The surface this binder covers is built from helices and loops, where leucines and aromatic rings lie among charged side chains, many of them arginines. It belongs to an ABC transporter ATP-binding protein from Bacteroidales, and the sequence here may be just one domain.

Target: MEKHPLHISSIELRHTLPAVFAGTPKRHSQIWEQDVKLERGNTYIIAAASGTGKSSMCAYIYGSRRDYSGTILFDNQNVADFNIDHWLALRRTALAYLPQELDLFPELSAWQNIELKRRLTDFTPPKRVEEWMEQLGIADRRDFPVGKMSIGQQQRVGIIRSLCQPFDFIMLDEPVSHLDAENNRLAAKMILDEALRQGAAVVATSVGNHLAIPQPIMLEL

The starting design is a helical minibinder of 66 residues: MLEEWAKNVLENGDFDLDLSKKFLEILKELAKVYRKAYKKADKKKRKKLRKRFVKAMLHVRGADED

A model of the two together, with the target as the first chain:
């Protein structure tokens, strides 16, 4: 196994701007074309209107897209200098990510989708996954194909899957958009409890239905 | 090439790549589900299932970035 798991204490975005926005009028953003620092142990809500680039921000931090100007730093190291092996290590041990599209495998069951992530590191015991499924009210869907589940149920599967690794930062792109207030609160509690256990930061984006975390740092995208 | 590999696995059950034991066990479990769906599918859906199976394989290898 790898002897050197990577850790990140802070993520800085310095004057970042999606390339598609180049030359457009300045916008009212606390992130784009600004200096912002995200630190472990804090919780952030990134409030975004449609078309302001919330999914792009997450993809830039995760290293899956690079169509931006400016600089992103992990602990003062420019991510543009990272090679593929470094990114793979970061995504396995430091960065967890739930994209808006969820990227679940519809032919696989809820359990099978979660197990694909969990088994890569074996960090999260299977019993904790079972407890999480019970807490989010999807334990009775364990062996049910996710393609036949509601979008809100799929979001809950995606949330559990994203927690099944070590992380210093977890990025959640519109994680509760199809959840009612009660399931939002339960999901927020689960995410915060695991982030606290790991000493991690939570970074959640939303257009209007915010993850129900108490006292977040609010940033407007 | 990955599409041809997926077609061979889903049609014939033949894993012709040299893979680690853990990775192969996971792929066999995935293939079981996808082969069941593939056998019932028409030509159009079979193409979609092959693409999904490739995506699942890449995810397990840790290469599921866009």
């Amino acid at each position: 196994m790898e002897k050197h798991p990577l850790h990140i204490s802070s993520i800085e975005l310095r004057h970042t701007l999606p390339a598609v926005f180049a030359g457009t009028p300045k916008r009212h953003s606390q992130i784009w074309e600004q200096d912002v620092k995200l630190e472990r142990g804090n919780t952030y809500i990134i409030a975004a209107a449609s078309g302001t680039g919330k999914s792009s921000m997450c993809a830039y931090i995760y290293g899956s897209r690079r169509d931006y100007s400016g600089t992103i730093l992990f602990d003062n190291q420019n991510v543009a200098d990272f090679n593929i092996d470094h990114w793979l290590a970061l995504r396995r041990t430091a960065l967890a990510y739930l994209p808006q599209e969820l990227d679940l495998f519809p032919e696989l069951s809820a359990w099978q989708n979660i197990e694909l992530k969990r088994r890569l590191t074996d960090f999260t015991p299977p019993k904790r996954v079972e407890e999480w499924m019970e807490q989010l009210g999807i334990a009775d869907r364990r062996d049910f194909p996710v393609g036949k589940m509601s979008i809100g149920q799929q979001q809950r599967v995606g949330i559990i899957r994203s927690l099944c690794q070590p992380f210093d930062f977890i990025m959640l792109d519109e994680p509760v958009s199809h959840l009612d207030a009660e399931n939002n609160r339960l999901a927020a509690k689960m995410i915060l409890d695991e982030a606290l256990r790991q000493g991690a930061a939570v970074v959640a984006t939303s257009v209007g239905n915010h993850l129900a975390i108490p006292q977040p740092i609010m940033l407007e995208l | 090439m990955l599409e041809e590999w997926a077609k061979n696995v889903l049609e014939n059950g033949d894993f012709d790549l040299d893979l680690s034991k853990k990775f192969l066990e996971i792929l066999k479990e995935l293939a079981k589900v996808y082969r069941k769906a593939y056998k019932k599918a028409d030509k159009k859906k079979r193409k979609k299932l092959r693409k999904r199976f490739v995506k699942a394989m890449l995810h397990v290898r840790g290469a599921d970035e866009d």

All structures and outcomes here come from a structure prediction model rather than from measurement, so real binding may differ. Each candidate is made from the incumbent, the best design so far, and compared with it. Edits are always to the binder, which begins without a reliable placement on the target.

Q: What does Phe23→Glu, in the binder's second helix, do?

A: It is predicted to strengthen binding, and the candidate becomes the incumbent. The binder now settles on the target, with Glu23 just brushing target Arg92. An acid plausibly suits this positive neighbor better than an oily ring does, although so light a contact may not explain the whole gain.

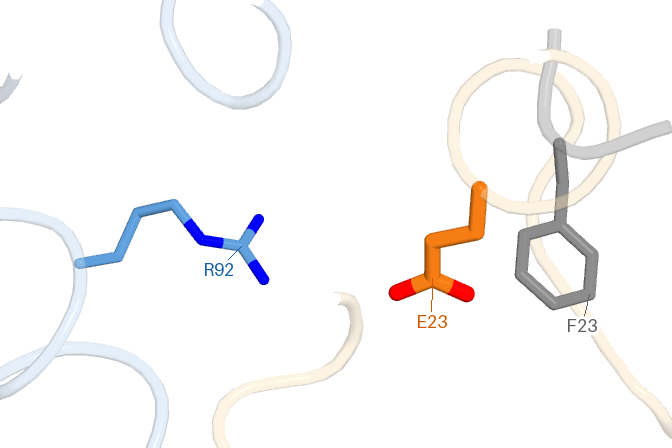
Phe23→Glu beside target Arg92, with the old side chain in gray, the new one in orange and the target in blue. Throughout, dashed lines are the polar contacts of just the one model drawn; a bond that most other predictions lack is treated as absent in the text.

Q: How does Met57→Ile, in the third helix, fare?

A: Predicted binding is essentially unchanged, so Met57 stays. Neither side chain keeps a consistent hold on the target. Elsewhere, binder Glu25 gains a salt bridge to target Arg119 while binder Lys22 leaves target Leu120, shifts that may offset each other.

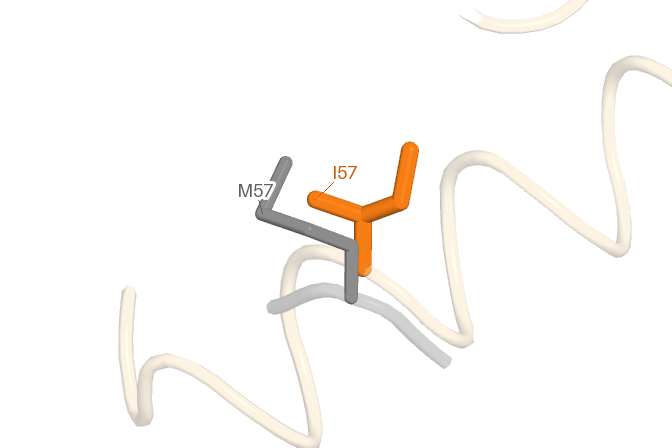
Met57→Ile, with no target residue near enough to be drawn.

Q: What about Tyr34→Val, in the second helix?

A: This candidate comes out behind in the prediction, and Tyr34 is kept. The tyrosine lies against target Glu107 and Leu108 and hydrogen-bonds to Glu107. With valine, the binder can no longer be placed with confidence, probably because the short side chain has neither the ring's reach nor its hydroxyl.

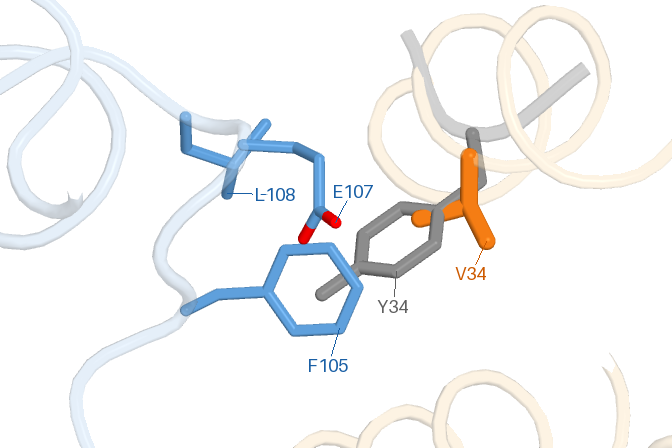
Tyr34→Val near target Phe105, Glu107 and Leu108.

Q: Arg52→Asp reverses a charge in the third helix. What follows?

A: Predicted affinity holds about level, and Arg52 remains. Arginine packs against target Pro106 and Glu107 and forms a salt bridge with the latter, whereas aspartate only grazes target Phe105 and Pro106. Binder Tyr34 also loses its hydrogen bond, and binder Lys22 and Asp64 leave target Leu120 and Ser64, respectively. The contacts do not explain why these losses cost so little.

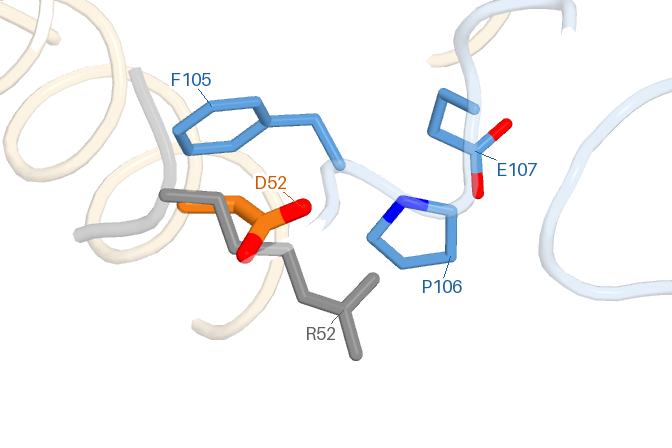
Arg52→Asp beside target Phe105, Pro106 and Glu107.

Q: What comes of His59→Phe, also in the third helix?

A: It is expected to enhance affinity greatly, and it is carried forward. Histidine already rests on target Phe105 and Leu116; phenylalanine keeps both and adds target Lys117 and Arg161. Lysine and arginine have long hydrocarbon stems beneath their charged tips, so this patch likely suits a nonpolar ring better than the smaller, polar histidine.

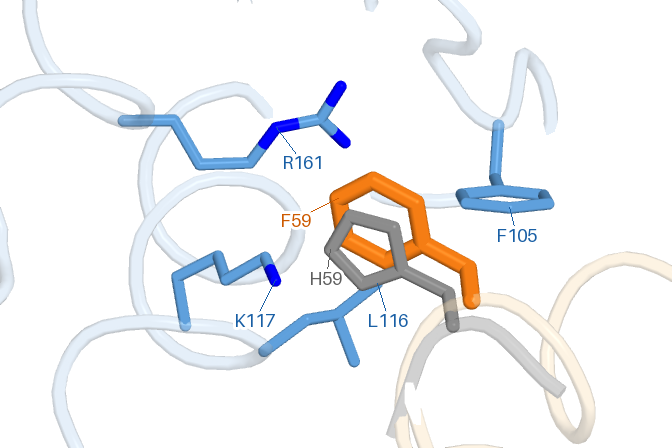
His59→Phe among target Phe105, Leu116, Lys117 and Arg161.

Q: One position along, what is the effect of Val60→Thr?

A: The prediction is roughly a tie, and Val60 stays. Valine contacts target Leu116 and has a backbone hydrogen bond to target Arg92. Threonine only skims target Leu116, Lys117 and Leu120, but binder Phe59 picks up target Asp103 and a backbone hydrogen bond to Lys117. Threonine's similar size and branching may make it an acceptable substitute.

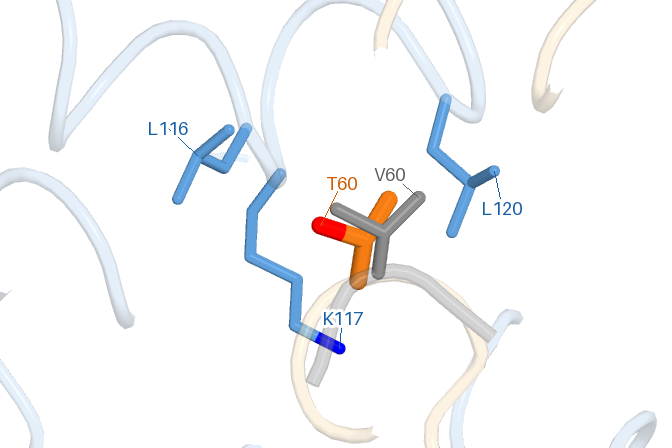
Val60→Thr near target Leu116, Lys117 and Leu120.

Q: How do Lys28→Glu and Tyr34→Phe do together, both in the second helix?

A: They make a poorer predicted binder, and neither is kept. Binder position 28 has no lasting target contact with either charge. Phe34 still meets target Glu107, but lacks tyrosine's hydrogen bond to it and the contact with target Leu108. The missing hydroxyl is a reasonable suspect, consistent with the valine result, though the paired edits cannot be separated.

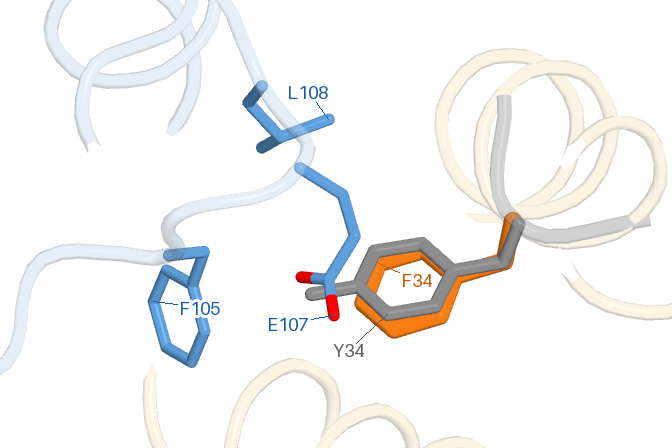
Tyr34→Phe near target Phe105, Glu107 and Leu108.

Q: What happens with Ala63→Trp, in the loop after the third helix?

A: Predicted binding hardly moves, so Ala63 stays. Alanine lightly touches target Leu88 and Arg91, while tryptophan leans on Leu88, and binder Leu30 gains contact with target Leu116. The added packing brings no evident benefit.

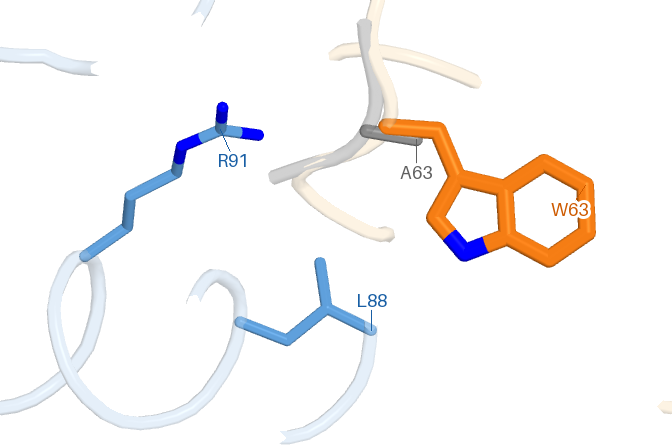
Ala63→Trp beside target Leu88 and Arg91.

Q: Where does Ile26→Ala, in the second helix, leave the design?

A: About where it stands in predicted affinity, and Ile26 is retained. Isoleucine spans target Leu116, Arg119 and Leu120, while alanine reaches only Arg119. Binder Phe59 and Val60 also come away from Leu116. Losing hydrophobic packing usually carries a cost, and the contacts give no reason for the tolerance here.

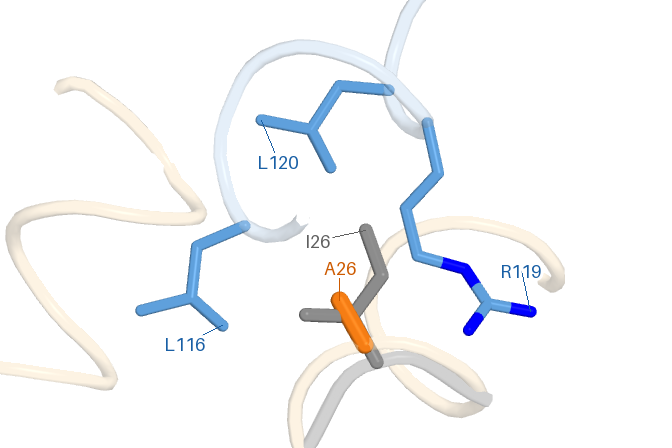
Ile26→Ala facing target Leu116, Arg119 and Leu120.

Q: Suppose Arg61→Lys, at the end of the third helix, comes with Asp64→Tyr in the following loop. What then?

A: The pair comes out ahead in the prediction, and both edits enter the incumbent. Either side chain at binder position 61 only brushes target Leu88 and Arg92. Binder Asp64 contacts target Ser64 and forms a salt bridge with target Arg91; tyrosine gives up that bridge and lies against target Tyr62, Ser64 and Arg91. The ring's broader contact may outweigh the charge pair, but the gain belongs to the edits jointly.

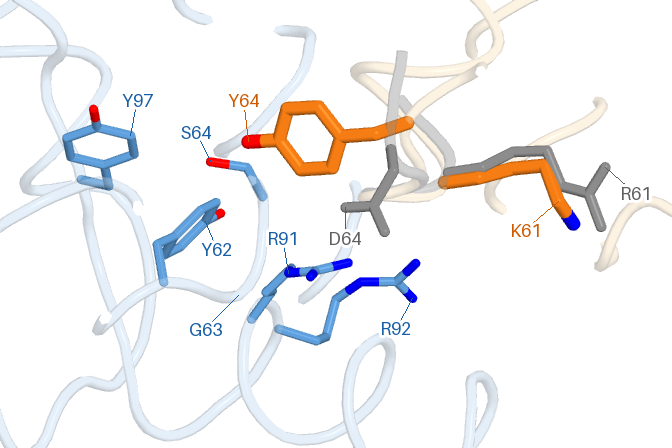
Asp64→Tyr and Arg61→Lys, with target residues including Tyr62, Ser64, Arg91 and Arg92.

Q: What does Leu30→Ala do in the middle of the second helix?

A: Predicted binding is improved, and Ala30 is carried forward. Leucine touches target Leu108 and Leu116, and alanine keeps only Leu108. The contacts alone do not account for the gain; perhaps the smaller side chain relieves crowding and lets its neighbors settle.

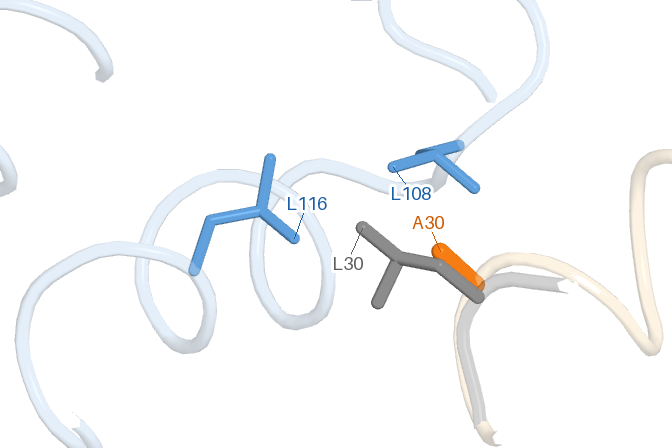
Leu30→Ala facing target Leu108 and Leu116.

Q: How does the design respond to Val60→Gly, in the third helix?

A: The edit is predicted to weaken binding sharply, and it is dropped. Valine sits against target Leu116, whereas the glycine candidate has no dependable position on the target. Glycine removes the side chain and tends to loosen helices, and either effect could contribute.

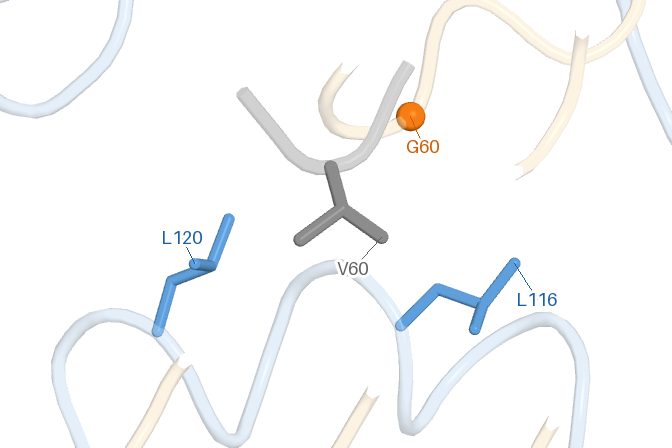
Val60→Gly laid onto the incumbent's pose, near target Leu116 and Leu120.

Q: And Lys55→Ile, in the same helix?

A: The candidate draws about even in the prediction, so Lys55 stays. Lysine scarcely reaches target Phe105; isoleucine packs against it, and binder Arg52 now does too. Binder Phe59 already contacts that ring, so further cover may add little.

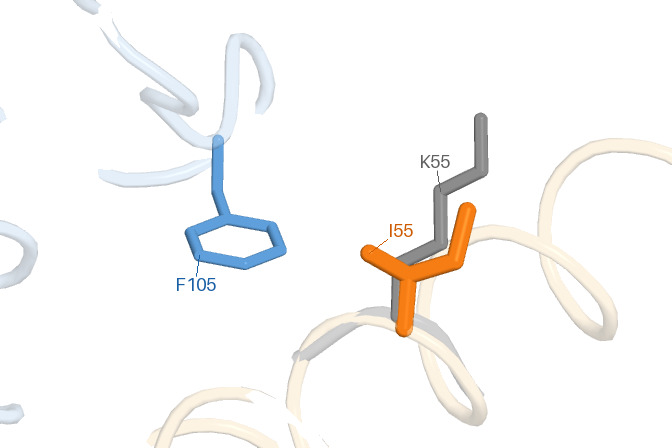
Lys55→Ile beside target Phe105.

Q: What is the result of Val60→Phe, in the third helix?

A: It is expected to reduce affinity greatly, and valine stays. Phenylalanine keeps the contact with target Leu116 and adds target Leu120. Binder Lys22 and Glu29 gain polar links to target Arg119, and binder Phe59 gains a backbone hydrogen bond to target Lys117. None of this explains a loss. With threonine tolerated and glycine strongly disfavored, the likely reading is that this site fits a compact, branched side chain, and a ring strains the fit.

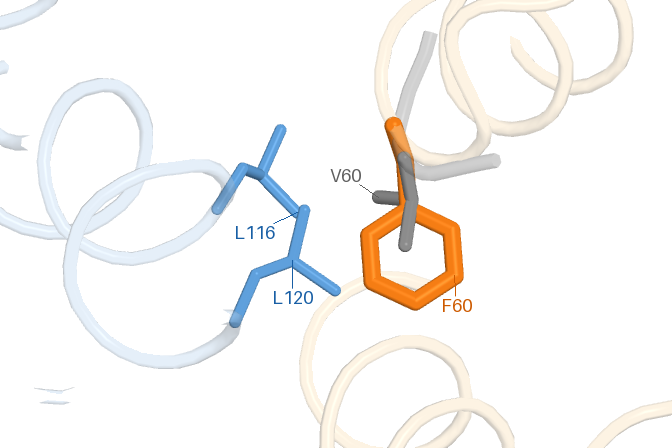
Val60→Phe beside target Leu116 and Leu120.

Q: What do Glu25→Asp in the second helix and Lys61→Arg in the third do together?

A: Predicted binding is much the same, and neither edit is adopted. Binder Glu25 forms a salt bridge with target Arg119, which the shorter aspartate hardly reaches. Arginine at binder position 61, like lysine, only grazes target Leu88 and Arg92. This hints that Tyr64 drives the earlier paired gain, although no candidate isolates it.

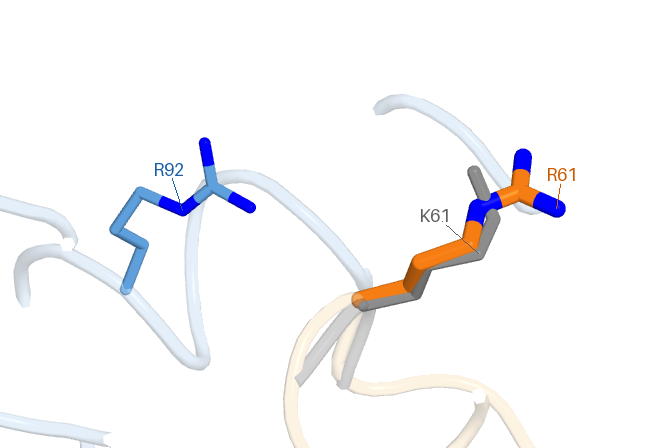
Lys61→Arg near target Arg92.

The best design overall carries Phe23→Glu, Leu30→Ala, His59→Phe, Arg61→Lys and Asp64→Tyr. It is a far better predicted binder than the starting design, and its interface is modelled with confidence.

Final design: MLEEWAKNVLENGDFDLDLSKKELEILKEAAKVYRKAYKKADKKKRKKLRKRFVKAMLFVKGAYED

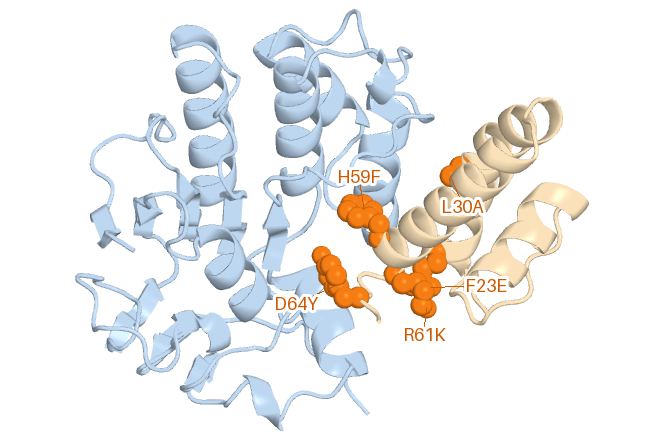
The whole final complex, with the target in pale blue, the binder in pale orange and the side chains that differ from the start as orange spheres.

So what does this target want from a binder? The predictions favor a carefully sized nonpolar center: phenylalanine at binder position 59 against target Phe105, Leu116, Lys117 and Arg161, valine or the similarly shaped threonine at 60 near target Leu116, and a small alanine at 30 against target Leu108. They also favor tyrosine at binder position 34, hydrogen-bonded to target Glu107, and glutamate at 23, which forms a salt bridge with target Arg92 in the final complex. Binder Tyr64, lying on target Tyr62, Ser64 and Arg91, is favored in combination with Lys61.

The substitutions tried at binder positions 26, 52, 55, 57 and 63 make little predicted difference, even where contacts come or go. The predictions advise against glycine or a bulky ring at binder position 60, against replacing its Tyr34, and against assuming that more contact means a better fit.